Researcher: How does a binder grip a surface where greasy side chains lie among acids and histidines? It has to cover the hydrocarbon without stranding the polar groups. Our target is a DUF6894 domain-containing protein from Methylobacterium.

Target sequence: MRLMARYFFDVHDSQVTTLDEYGAECADRAAVADEALRVLCEIAGDWPQRHLHHGLRVTVRDGSGHIVHAASIQLSAQWLDEDRPATTPSTRTSGIAA

Starting minibinder: PRSAIYRMYRRSVLLYLRLLLIRLRRRAAGEEEEEEEEEEIEEAEEELEEEIEEMDDEELDREIEEEEELLYKYYPDYYYEYYYYDFLQ

Modelled complex:
């Protein structure tokens, strides 16, 4: 016999923090964790290019206001051929250490 | 359709950008920060919050893009810090 409880999923990036005014009802801790990840994926998936440069973090508050969970997402992408010179491709491997 | 918390996040981003541009325009005009100016900024924030709450998702996205373009065009050093802050740290 398990009661639903309301949790609040606050969203943070490096510039802003947004307090969740609505919350979501969750049956257990696994549901809380799943919802935190779903929020992060929704935001990052809709706007991937913005979130290459801004990490996102969710902190979860319970009904008493205590922070009980946190999750984050960080996207990265890189062209792997940017350091190849057009005229001397074989000399590039020794210049990166420093 | 976006979740409620995601829409609230986008509203927070637009508010941040608009307030940033207000402060940057005042600085460029040579205005000094004083107690009276802080009160004007607080009043502007309240008006902006009301405007932003009335926007739908398409309008929010368009306004954010427009504010980012203005920041890039007129204040590129601040655009760099806004857009790339996580990589600098």
């Amino acid at each position: 016999m398990r009661l639903m409880a309301r949790y609040f999923f606050d969203v943070h990036d490096s510039q802003v923090t947004t307090l969740d005014e609505y919350g979501a009802e969750c049956a257990d801790r696994a549901a809380v964790a799943d919802e935190a990840l779903r929020v992060l994926c929704e935001i990052a998936g809709d706007w991937p290019q913005r979130h290459l440069h801004h990490g996102l973090r969710v902190t979860v508050r319970d009904g008493s206001g205590h922070i009980v969970h946190a999750a984050s997402i960080q996207l990265s992408a890189q062209w792997l051929d940017e350091d190849r010179p057009a005229t001397t491709p074989s000399t590039r491997t020794s210049g990166i250490a420093a | 359709p976006r979740s409620a918390i995601y829409r609230m996040y986008r509203r927070s981003v637009l508010l941040y950008l608009r307030l940033l541009l207000i402060r940057l325009r005042r600085r460029a005009a040579g205005e000094e920060e004083e107690e009276e100016e802080e009160e004007e900024i607080e009043e502007a924030e309240e008006e902006l919050e009301e405007e932003i709450e009335e926007m739908d998702d398409e309008e929010l996205d368009r306004e954010i893009e427009e504010e980012e373009e203005l920041l890039y065009k007129y204040y590129p050093d601040y655009y760099y810090e806004y857009y790339y802050y996580d990589f600098l740290q």

Modeller: All the structures and effects here come from prediction, and real binding may differ.

Researcher: Take p.Tyr6Val + p.Met8Thr + p.Tyr9Leu, in the binder's first helix. Tyr6 hydrogen-bonds to target Asp46, Met8 lies against target Thr18, Glu21 and Tyr22, and Tyr9 reaches target Val11, Ile43 and Leu56, among others, while bonding to Asp13. Stronger, weaker or unchanged?

Modeller: Predicted weaker. The binder shifts, Val6 loses its hydrogen bond, Thr8 only grazes the target, and Leu9 keeps just target Ile43. The smaller side chains probably lack the reach and polar tips needed.

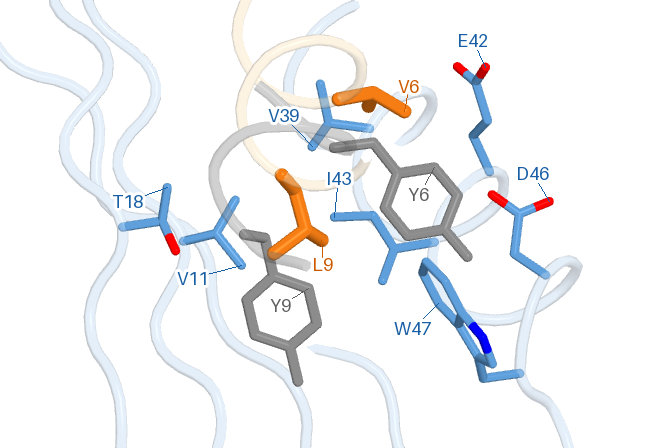
Binder p.Tyr9Leu and p.Tyr6Val near target Val11, Ile43 and Asp46, with old side chains gray, new ones orange and target residues blue. These views use one predicted model apiece and draw its polar contacts as dashes; the discussion ignores those that don't recur across predictions.

Researcher: Does p.Ala4Gly + p.Tyr83Phe + p.Tyr84Leu loosen the hold? Ala4 touches target Tyr22, and both fourth-helix tyrosines rest on target His53.

Modeller: Yes, the modelled hold is reduced. Gly4 and Leu84 lose steady contact, and Phe83 only brushes target Arg50 and His54. Lost packing may explain it, though glycine could also destabilize the helix.

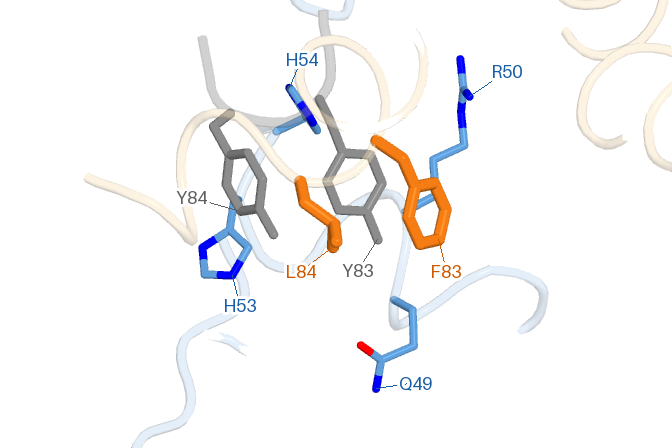
Binder p.Tyr83Phe and p.Tyr84Leu near target Arg50, His53 and His54.

Researcher: Is p.Tyr9Asn + p.Asp86Tyr likely to harm binding? Tyr9 has those same contacts, and Asp86, in the tail, touches target His53 and bonds to the Gly55 backbone.

Modeller: Yes, severely, by prediction. No reliable bound arrangement emerges. Asparagine probably cannot replace the ring's hydrophobic packing, but the tail mutation may contribute.

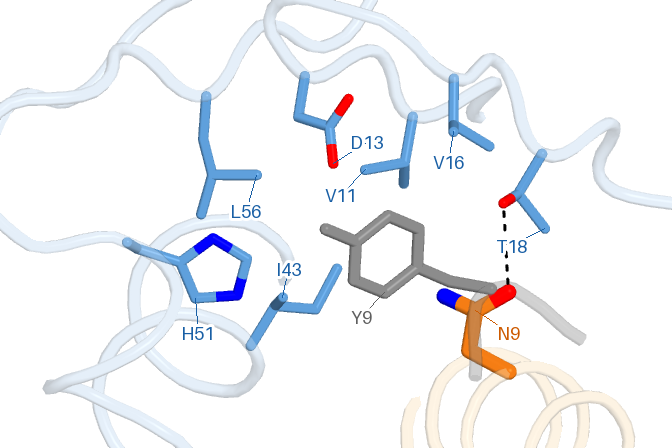
Binder p.Tyr9Asn near target Val11, Asp13, Ile43 and Leu56.

Researcher: Which bin for p.Tyr16Phe + p.Glu68Leu + p.Lys73Arg: stronger, weaker or unchanged? Tyr16 rests on target Gln15 and Val16, Glu68 grazes target Arg50, and Lys73 has no steady partner.

Modeller: Essentially no predicted change, so the starting design stays. Phe16 keeps the same packing, suggesting the hydroxyl is dispensable. Leu68 reaches target Trp47, while binder Tyr82 and Tyr83 lose hydrogen bonds.

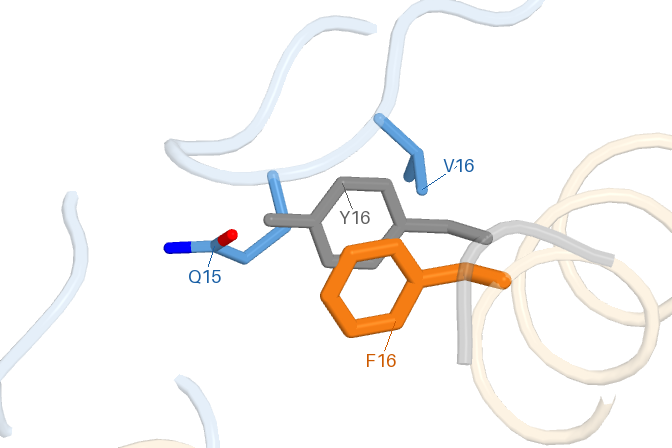
Binder p.Tyr16Phe beside target Gln15 and Val16.

Researcher: Does p.Arg11Lys + p.Ser12Asp + p.Leu88Asn reduce the hold? Only Ser12 has steady contacts, touching target Val16 and hydrogen-bonding to Thr18.

Modeller: No, the predicted hold is firmer, and this becomes the current lead. Asp12 bonds to and packs against target Thr18, Asn88 grazes target Gln74, and Lys11 stays free. A carboxylate may accept that hydrogen bond better, but the credit cannot be assigned, and contacts elsewhere rearrange too.

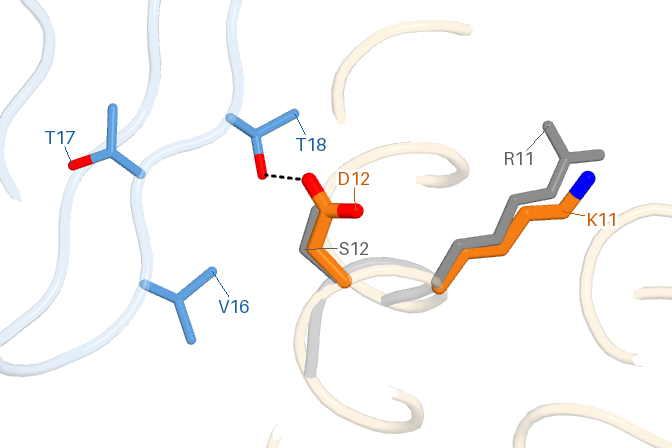
Binder p.Ser12Asp and p.Arg11Lys near target Val16, Thr17 and Thr18.

Researcher: Would p.Tyr16His + p.Tyr82Asn be harmful? In the current lead, Tyr16 covers target Gln15 and Val16, while Tyr82 bonds to target Asp13 and touches Gln15 and His54.

Modeller: Yes, likely harmful in the model. Both new residues hydrogen-bond to target Gln15, but Asn82 loses the ring's packing. The new bonds apparently do not repay the lost surface.

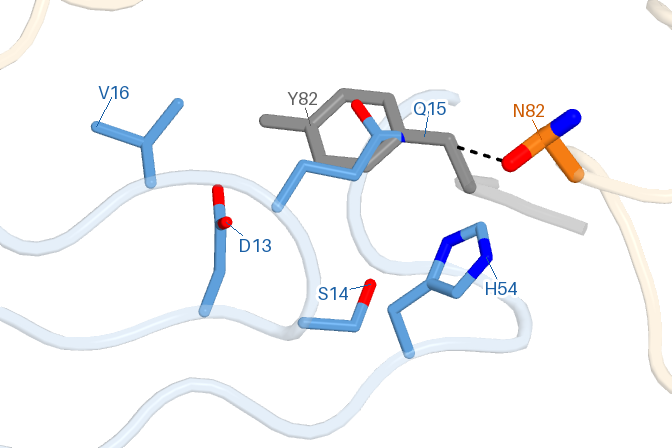
Binder p.Tyr82Asn near target Asp13, Gln15 and His54.

Researcher: Sort p.Arg2Glu + p.Tyr85His. Arg2 forms a salt bridge with target Asp46, and Tyr85 touches target Ser14 and pairs backbones with His53.

Modeller: A weaker binder, as computed. Glu2 only skims target Glu42, and His85 has no steady contact. Replacing a positive charge with a negative one beside target acids is a plausible cost.

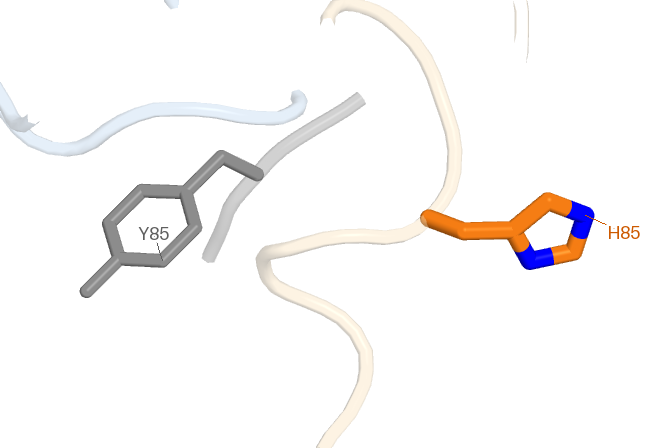
Binder p.Tyr85His, with the old binder laid onto the new pose and no target residue close enough to draw.

Researcher: Does p.Ala4Leu + p.Tyr6His + p.Tyr83Trp weaken the grip? Ala4 grazes target Tyr22, Tyr6 lies on target Glu42, Ile43 and Asp46, and Tyr83 touches target His54.

Modeller: Yes, the expected grip is far weaker, and no dependable pose remains. Histidine may fall short of Tyr6's reach, or the bulkier residues may crowd the site; these cannot be separated.

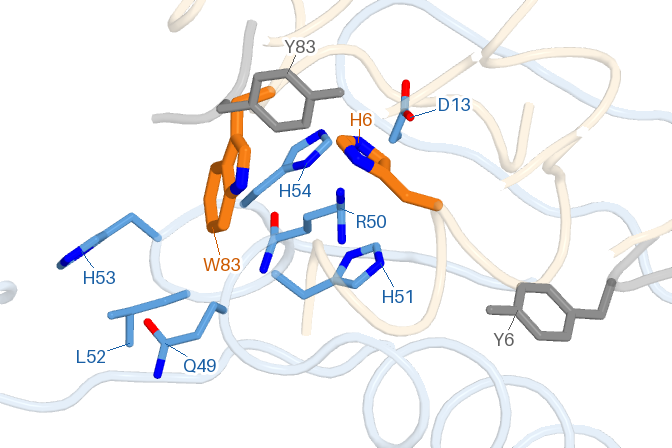
Binder p.Tyr83Trp and p.Tyr6His, laid onto the earlier design's pose, with target Arg50, His53 and His54.

Researcher: Is p.Arg10Lys + p.Tyr16His likely to hurt? Arg10 lies on target Trp47, near the like charge of Arg50, and Tyr16 on target Gln15 and Val16.

Modeller: Yes, it is predicted to hurt. Both replacements keep their packing partners, so local contacts explain little. Elsewhere, binder Tyr9 loses target Leu56.

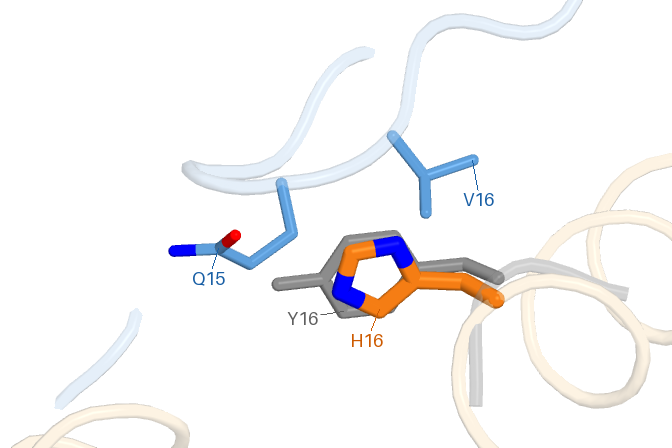
Binder p.Tyr16His beside target Gln15 and Val16.

Researcher: Where does p.Arg2Phe + p.Asp61Tyr + p.Tyr82Arg fall? Arg2 pairs with target Asp46, Asp61 touches target Trp47, and Tyr82 meets target Asp13, Gln15 and His54.

Modeller: Among the predicted weaker binders. Tyr61 gains a backbone partner in target Asp46, but Phe2 cannot form the salt bridge, and Arg82 brings its charge near target Arg50. The pose shifts and binder Ser3 loses its bonds to target Glu42. Poorer charge matching may be responsible.

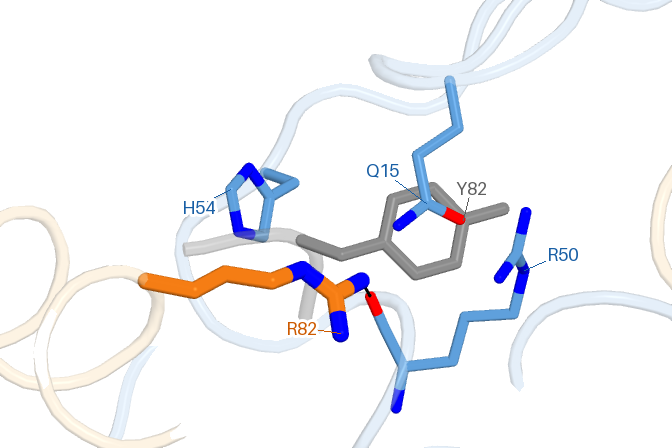
Binder p.Tyr82Arg near target Gln15, Arg50 and His54, with the old binder laid onto the new pose.

Researcher: Does p.Ile5Leu + p.Met8Gln reduce the hold? Ile5 sits against target Val11, Asp20 and Val39, and Met8 against target Thr18 and Glu21.

Modeller: No, the computed hold becomes firmer, making this the current lead. Leu5 additionally reaches target Phe9, while Gln8 keeps only target Thr18. Binder Tyr9 now also meets target Trp47, Arg50 and His51. Leucine's shape may fit this hydrophobic patch better, though neither mutation is tested alone.

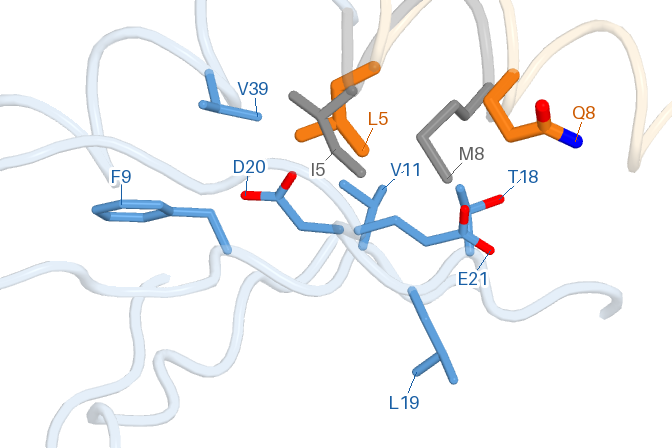
Binder p.Ile5Leu and p.Met8Gln near target Phe9, Val11, Thr18 and Val39.

Researcher: Is p.Glu34Thr + p.Tyr82Asn harmful? Glu34 has no steady contact. Tyr82 now packs against target Gln15 and makes backbone hydrogen bonds with it and His54.

Modeller: Yes, likely harmful as modelled. Asn82 retains only the bond to target Gln15. Since Thr34 also stays off the target, losing the ring is the likelier cause.

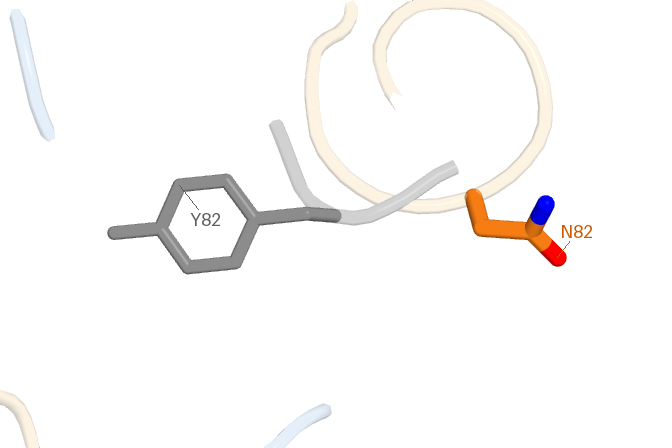
Binder p.Tyr82Asn, with the old binder laid onto the new pose and no target residue near enough to draw.

Researcher: Stronger, weaker or unchanged for p.Tyr6Leu + p.Glu69Ala + p.Tyr82Asn? Tyr6 bonds to target Asp46, Glu69 has no steady partner, and Tyr82 meets target Gln15 and His54.

Modeller: Predicted weaker. Leu6 keeps target Glu42 and Ile43 but loses Asp46, and Asn82 makes only glancing contact. The binder shifts, breaking the original bonds of its Arg2 and Ser3. Tyr6's hydroxyl may help position that end, although Asn82 could account for the decline.

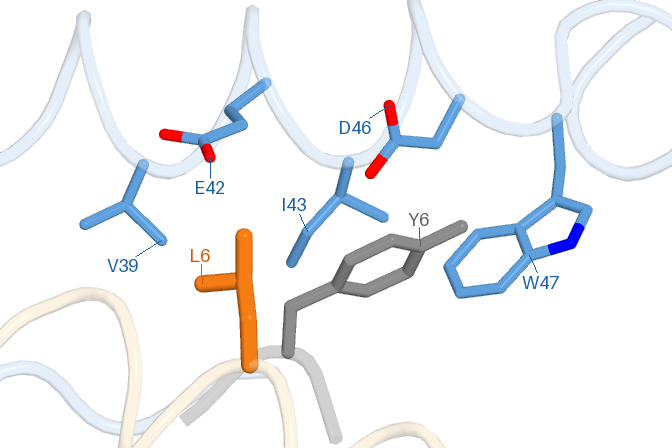
Binder p.Tyr6Leu near target Glu42, Ile43 and Asp46.

Researcher: Does p.Gln8Arg + p.Glu81His loosen the hold? Gln8 touches target Thr18, and Glu81 just brushes target Gln15.

Modeller: Yes, greatly, in the prediction. Arg8 still touches target Thr18 and His81 has no steady contact, which hardly explains the drop. Indirect effects may: binder Arg2 trades target Asp46 for Asp20, and binder Ser3 loses its bonds to target Glu42.

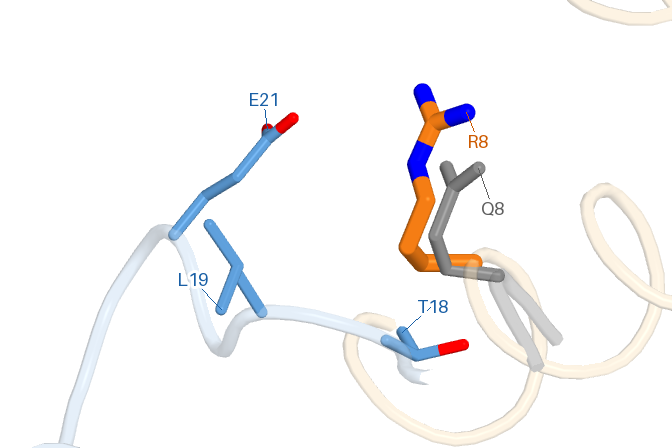
Binder p.Gln8Arg near target Thr18, Leu19 and Glu21.

Researcher: Would p.Tyr16His + p.Glu67Asp + p.Tyr82Asn do harm? Both tyrosines rest on target Gln15, and Glu67 has no steady contact.

Modeller: Yes, the predicted harm is large. His16 and Asn82 bond to target Gln15, but the pose moves, and binder Arg2 and Ser3 lose their bonds to target Asp46 and Glu42. Again, polar contacts seem a poor substitute for broad rings on this loop.

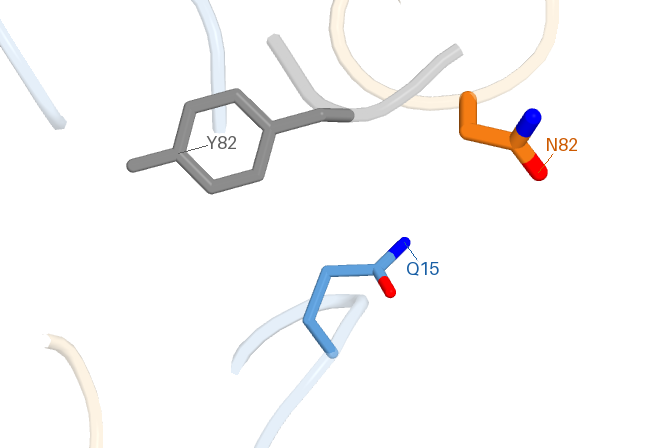
Binder p.Tyr82Asn near target Gln15, with the old binder laid onto the new pose.

Researcher: Which bin for p.Tyr9Val + p.Tyr84Ser? Tyr9 spans target Val11, Ile43, Trp47 and their neighbours, bonding to Asp13 and Arg50, while Tyr84 rests on target His53.

Modeller: Far weaker, by prediction. Val9 reaches only target Val11 and Thr18, Ser84 loses contact, and the binder shifts. Like leucine and asparagine, valine probably cannot fill the space Tyr9 occupies.

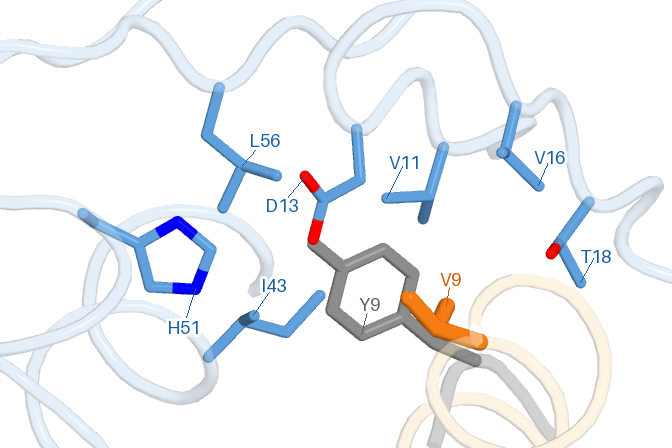
Binder p.Tyr9Val near target Val11, Asp13, Thr18 and Ile43.

Researcher: Which design comes out best, and what does this target want?

Modeller: The one carrying p.Ile5Leu + p.Met8Gln + p.Arg11Lys + p.Ser12Asp + p.Leu88Asn. It is predicted to bind far better than the start, with a confidently modelled interface.

Final sequence: PRSALYRQYRKDVLLYLRLLLIRLRRRAAGEEEEEEEEEEIEEAEEELEEEIEEMDDEELDREIEEEEELLYKYYPDYYYEYYYYDFNQ

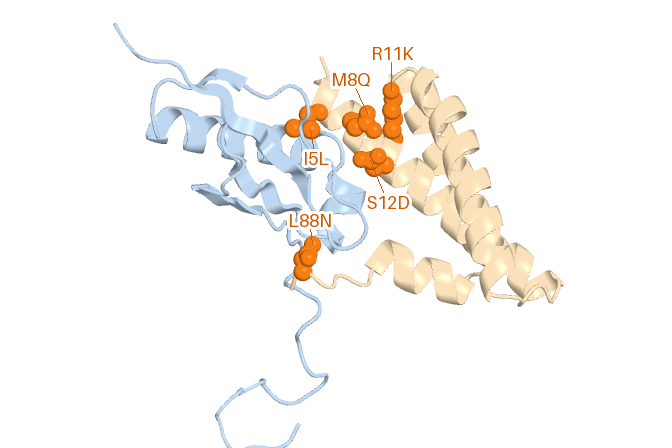
The final complex, with the target pale blue, the binder pale orange and side chains that differ from the start as orange spheres.

Modeller: The predictions favor a first helix that pairs hydrophobic packing with polar tips. Binder Leu5 covers target Phe9, Val11 and Val39, while Tyr6 and Tyr9 pack against target Ile43 and bond to Asp46 and Asp13, respectively. Binder Arg2 and Ser3 suit the acidic edge at target Asp46 and Glu42, and Gln8 and Asp12 suit target Thr18. Tyrosine or phenylalanine serves at binder position 16, and tyrosines at 82 to 85 line the target's Gln15 and His53–His54 loops.

They disfavor shrinking those rings, putting histidine at 16, removing the positive charge at 2, or adding one at 8 or 82. Because the mutations come in groups, each single-position preference remains an inference.